# Fitting a nanobody to a charged, loop-rich site on SND1

A surface that mixes acids, bases and hydrophobic side chains is hard to cover, because a binder must bury the greasy parts without stranding a charge. This site, on a TNase-like domain of human Staphylococcal nuclease domain-containing protein 1 (SND1), also included loops whose backbone groups needed hydrogen-bond partners.

Target sequence: GRSEAVVEYVFSGSRLKLYLPKETCLITFLLAGIECPRGARNLPGLVQEGEPFSEEATLFTKELVLQREVEVEVESMDKAGNFIGWLHIDGANLSVLLVEHALSKVHFTAERSSYYKSLLSAEEAAKQKKEKVWAH

Starting nanobody: QLQLQESGPGLVKPSETLSLTCTVSGGSVSEFYNAWGWIRQPPGKGLEWIGHIYYRGSTKYEPSLENRVTISVDTSKNQFSLKLSSVTAADTAVYYCARESYFYDLDHRGQGTLVTVSS

Structures and effects were all computed, and none was measured. Residues were numbered sequentially along each chain, without an antibody scheme. Every edit was made to the binder, in the parent sequence, meaning the best design up to that point.

## The helix face and the neighbouring strands

The first design combined F32R in CDR1 with Y55V in CDR2. F32 had rested against target F108 and T109, and Y55 against F108. Predicted affinity held after these edits, and the parent sequence stayed. Both new residues kept those contacts. R32 added a hydrogen bond to the target T109 backbone but approached target R112, so repulsion may have offset the gain.

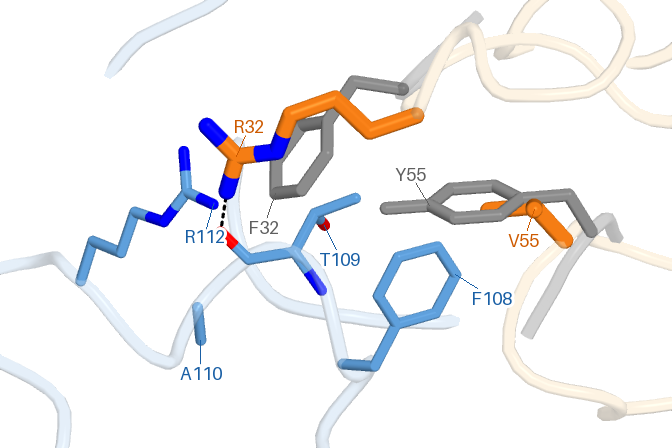
F32R and Y55V are shown near target F108, T109 and R112, with old side chains gray, new ones orange and target residues blue. Each close-up shows one of several predicted models, with close polar atoms joined by dashes; some don't hold up in repeat predictions, and the text doesn't count them.

The next design paired R56N with F103E. R56 had touched target F108 and formed a salt bridge with E111. F103, in CDR3, had lain against target R15, T28, F29, L30 and N82, its backbone bonded to R15. The variant's modelled affinity was maintained, and neither edit was kept. N56 retained only the F108 contact, while E103 touched target R15 and L30 and hydrogen-bonded to S14. New contacts between CDR1 and target K79 may have helped balance the losses.

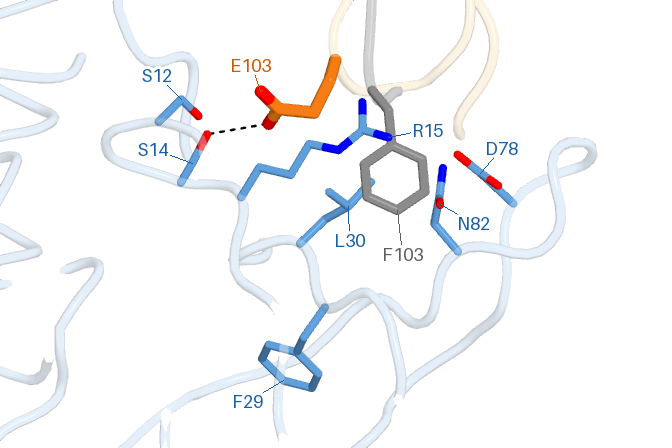
F103E is shown with target S14, R15, L30 and N82.

N34Y changed a CDR1 residue that had no consistent partner. This variant was predicted to bind about equally well and was set aside. Y34 hydrogen-bonded to the backbone of target K79, which perhaps only repaid the cost of displacing water.

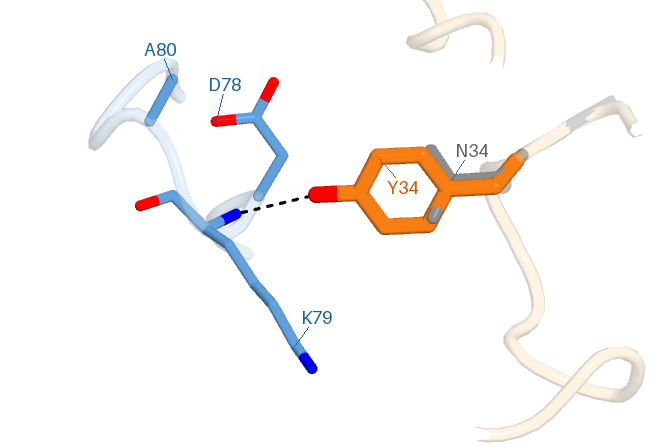
N34Y is shown beside target D78, K79 and A80.

Y33G removed a ring that had sat against target S76, I84 and T109, along with a hydrogen bond to E75. As a result, predicted affinity fell sharply, and the edit was dropped. The binder could no longer be placed reliably. Y33 probably anchored CDR1 between the target's strands and helix, although glycine may also have loosened the loop.

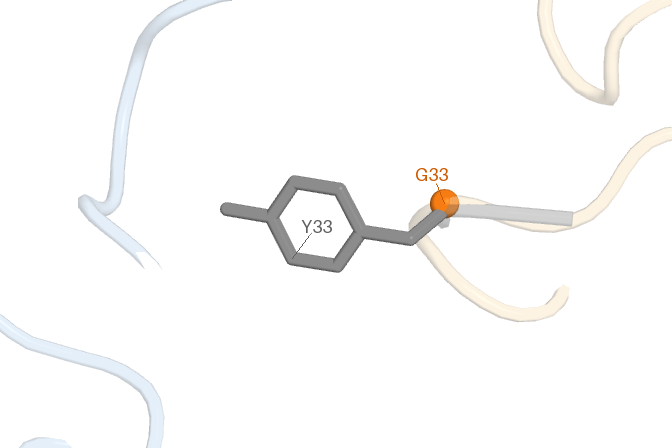
Y33G is shown with the old binder laid onto the new pose.

## The target loops and the CDR2 flank

Y102V and Y104I replaced two CDR3 tyrosines. Y102 had touched target L30 and I84 and hydrogen-bonded to the backbone of L31, G33 and I34. Y104 had leaned on target R38, its own backbone bonded to R41. The variant's computed affinity decreased, and the parent sequence stood. V102 made only a backbone bond to target R15, and I104 found no lasting partner. Branched aliphatic side chains probably lacked the reach and polarity for these loops, though the blame could not be divided.

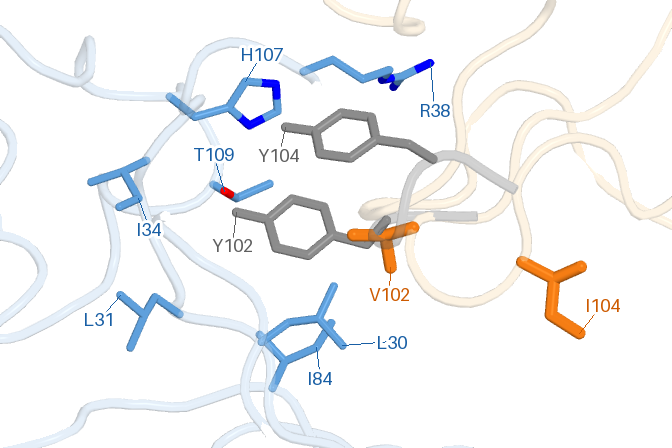
Y102V and Y104I are shown among target L30, I34, R38 and I84.

Another design combined Y102W, at that same loop-binding tyrosine, with S58Y, where serine had only grazed target E35. It was expected to bind about equally well and was not adopted. The pose shifted. W102 lost the backbone bonds but contacted target L30, I34, I84 and H107, while Y58 met target F108 and hydrogen-bonded to E111. The added contacts may have compensated for the lost ones.

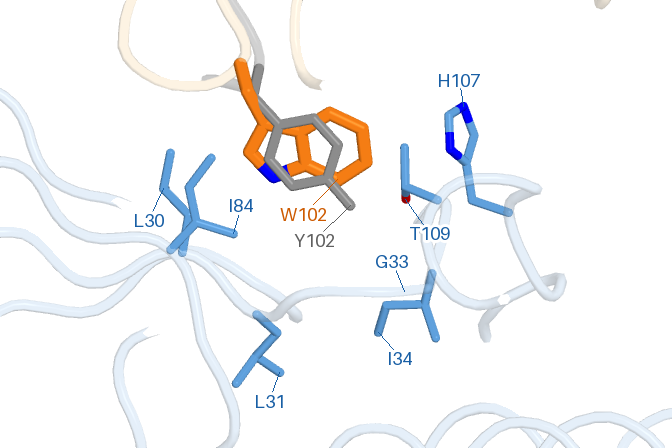
Y102W is shown with target L30, I34, I84 and H107.

R56Y and K60N removed positive charges from CDR2. R56 had paired with target E111, and K60 with target E35 and E51. As a result of these edits, predicted affinity dropped steeply, and both were discarded. No dependable pose emerged. Lost charge pairing was a plausible cause, but this design could not show which edit mattered more.

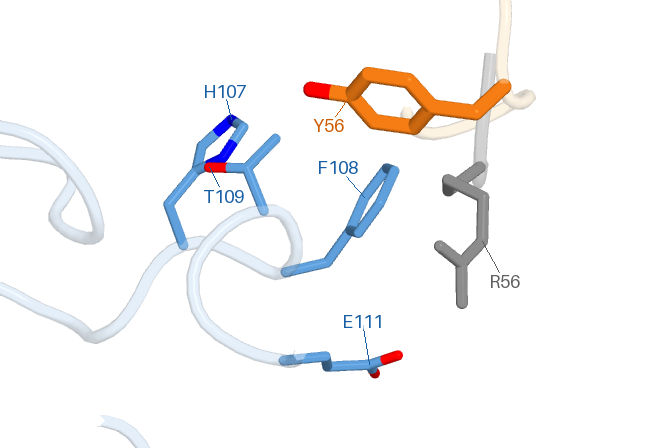
R56Y is shown near target H107, F108, T109 and E111.

## Around target R15, K79 and H107

N34Y was then combined with F103G. N34 had lacked a steady contact, whereas F103 had covered the target patch around R15, L30 and N82. The variant's predicted affinity increased, and it became the parent sequence. Y34 lay against target K79 and bonded to its backbone, and G103 kept the backbone bond to target R15. Binder Y102 also reached target A32, and binder Y104 bonded to the target C36 backbone. Since N34Y alone had been neutral, the gain pointed to F103G, at least alongside Y34. Removing the ring may have let CDR3 settle more closely.

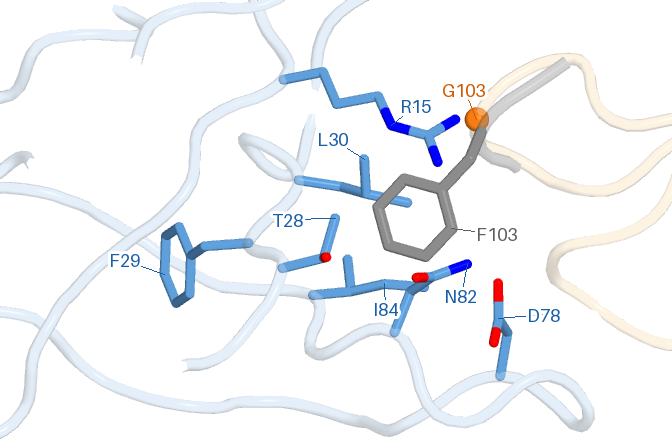
F103G is shown against target R15, T28, F29, L30 and N82.

A35Y enlarged a CDR1 alanine that had made no regular contact with the target. This variant was predicted to bind better and became the new parent sequence. Y35 hydrogen-bonded to target H107, while binder F32 and Y55 lost touch with target F108. Reaching a polar partner unavailable to alanine apparently outweighed that lost packing.

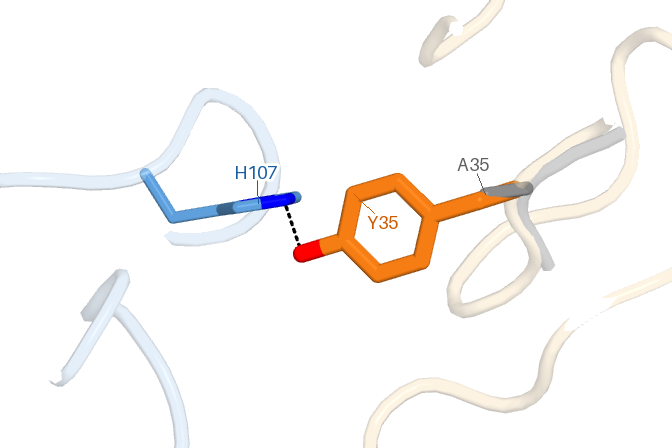
A35Y is shown with target H107.

## The charged residues facing CDR2 and CDR3

R56K exchanged one base for another where arginine had met target F108 and E111. As a result, modelled affinity decreased slightly, and arginine stayed. K56 kept both contacts, but binder Y104 lost its bond to target C36, and binder D105 its salt bridge to target R15. The shorter side chain may have subtly changed how the binder sat.

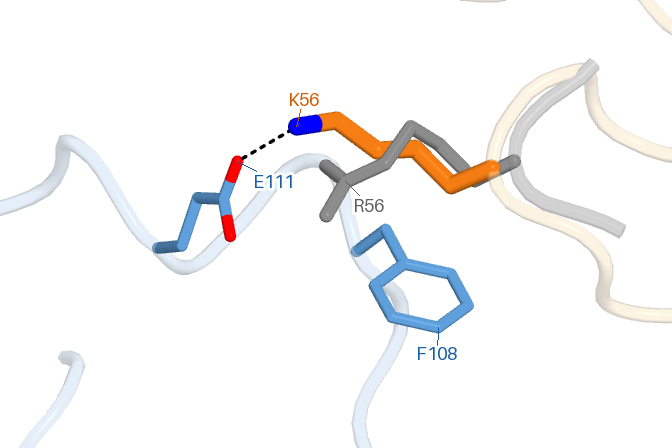
R56K is shown beside target F108 and E111.

Y54H came together with Y104E. Y54 had rested on target H107 and F108, and Y104 had engaged target C36, R38 and R41. The variant's predicted affinity decreased greatly, and neither edit was retained. H54 kept only F108. E104 formed salt bridges with target R38 and R41 but lost the C36 bond and sat near target E35. Repulsion and lost ring contacts probably outweighed the new pairing, although the edits were not tested separately.

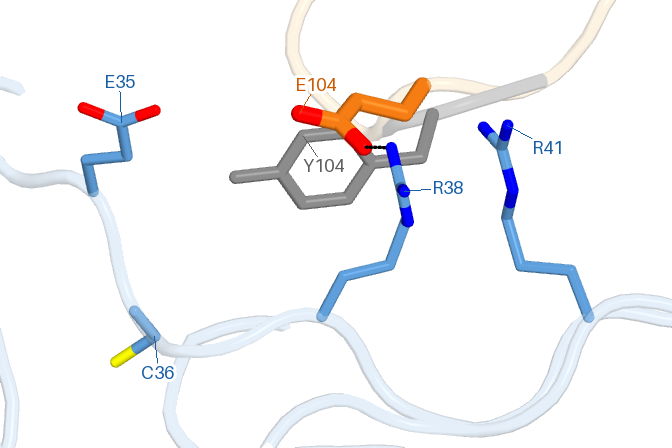
Y104E is shown among target E35, C36, R38 and R41.

K60N, now alone, replaced the lysine that had bridged target E35 and E51. The variant was expected to bind far worse, and the parent sequence was unchanged. N60 managed only a hydrogen bond to E35. A short, neutral amide apparently could not replace a long cation between these acids, which might also have explained the earlier result with R56Y and K60N.

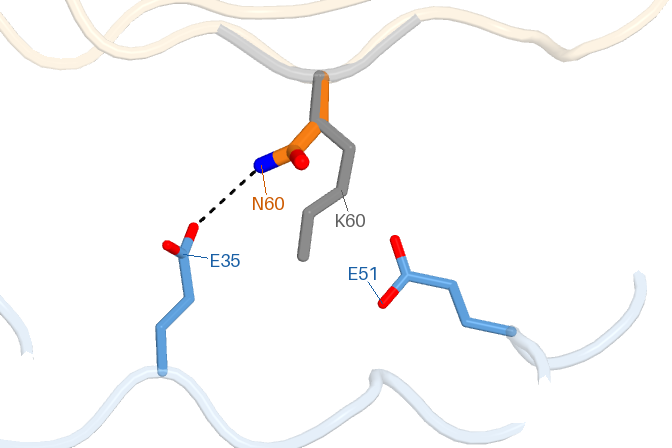
K60N is shown with target E35 and E51.

## The T109 edge and the surface under CDR3

F32L altered a residue that by now touched only target T109. As a result of this edit, predicted affinity increased slightly, and the design became the parent sequence. L32 touched the same threonine, so the contacts did not explain the small gain.

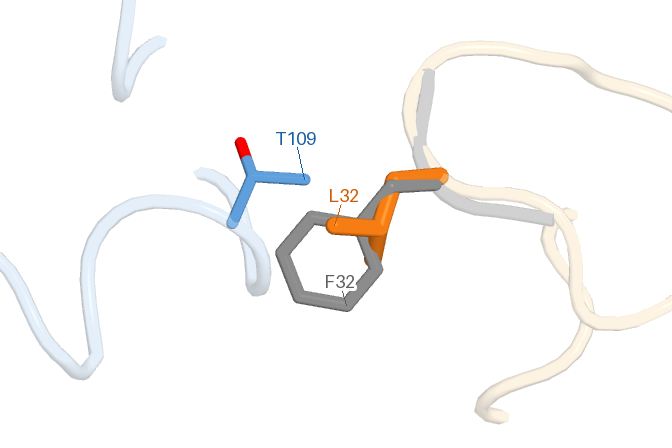
F32L is shown next to target T109.

Y104G removed the side chain that had lain on target R38 and bonded to the C36 backbone. The variant's computed affinity decreased, and tyrosine was kept. G104 preserved the backbone bond to target R41, while target R38 now paired with binder E100 and approached binder K60. This single edit suggested that the tyrosine side chain itself mattered, consistent with the isoleucine and glutamate designs.

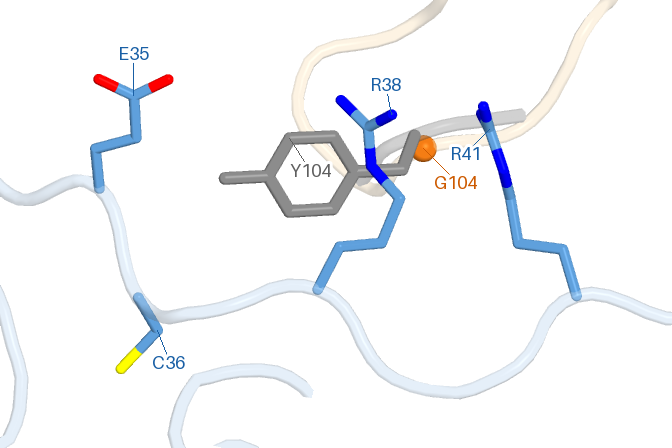
Y104G is shown near target E35, C36, R38 and R41.

R56I was combined with G103D. R56 had contacted target F108 and E111, while G103 only brushed target R15 and L30. This variant was predicted to bind far worse and was dropped. I56 kept F108 but lost the salt bridge. D103 touched L30 and paired with target R15, which lost its pairing with binder D105. The aspartate may merely have traded one bridge for another. However, the similar combination of R56N and F103E had been tolerated in the starting design, so charge alone did not explain so large a loss.

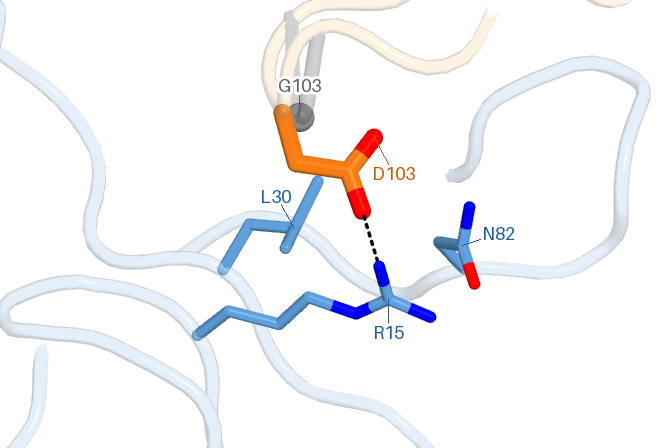
G103D is shown with target R15, L30 and N82.

G103F restored the starting phenylalanine where glycine had skimmed target R15 and L30. As a result, predicted affinity decreased, and glycine remained. F103 contacted target R15, L30 and N82, but binder Y102 lost target A32 and I84, and binder Y33 lost target S76. The ring seemed to gain its contacts at the expense of those tyrosines.

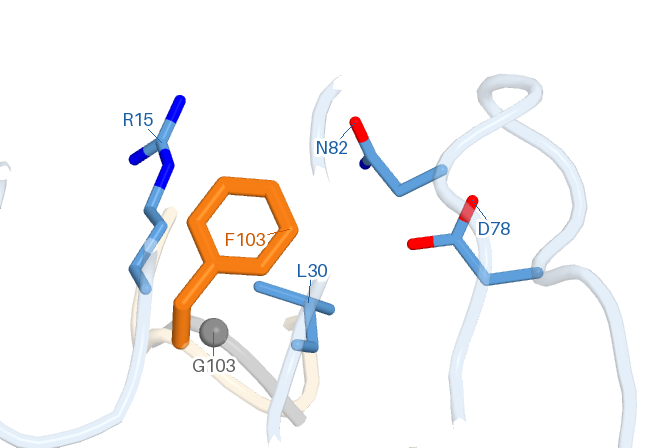
G103F is shown against target R15, L30, D78 and N82.

## The interface as a whole

The best design carried F32L, N34Y, A35Y and F103G. Its interface was modelled with confidence, and it was predicted to bind far better than the start.

Its sequence was: QLQLQESGPGLVKPSETLSLTCTVSGGSVSELYYYWGWIRQPPGKGLEWIGHIYYRGSTKYEPSLENRVTISVDTSKNQFSLKLSSVTAADTAVYYCARESYGYDLDHRGQGTLVTVSS

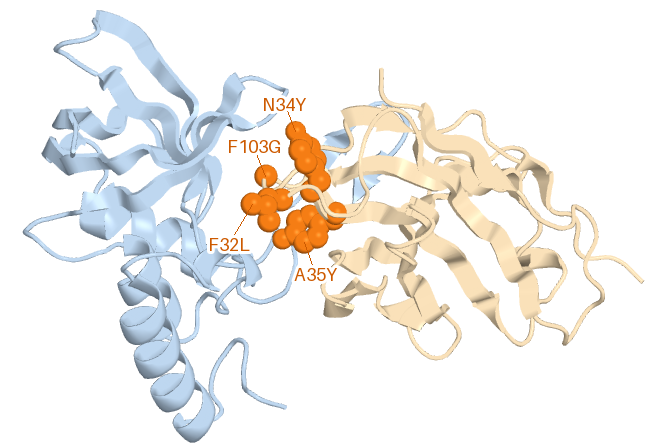
The whole complex is shown with the target pale blue, the binder pale orange and side chains that differ from the start as orange spheres.

The predictions favored tyrosines that combined packing with hydrogen bonding: binder Y33 by target E75 and I84, and binder Y104 by target C36 and R38. Binder position 102 appeared to need a large aromatic side chain, though it was only changed in paired edits. Binder Y35 helped, apparently by reaching target H107, while Y34 showed no benefit alone. The target's acids favored lysine at binder position 60 and, more mildly, arginine over lysine at 56. Glycine was preferred to phenylalanine at 103, and leucine narrowly preferred at 32.

The predictions argued against stripping the binder's anchoring tyrosines, neutralizing K60 or restoring the ring at 103. They also gave no support to adding acids opposite the target's arginines, since designs that gained salt bridges this way still ranked far lower.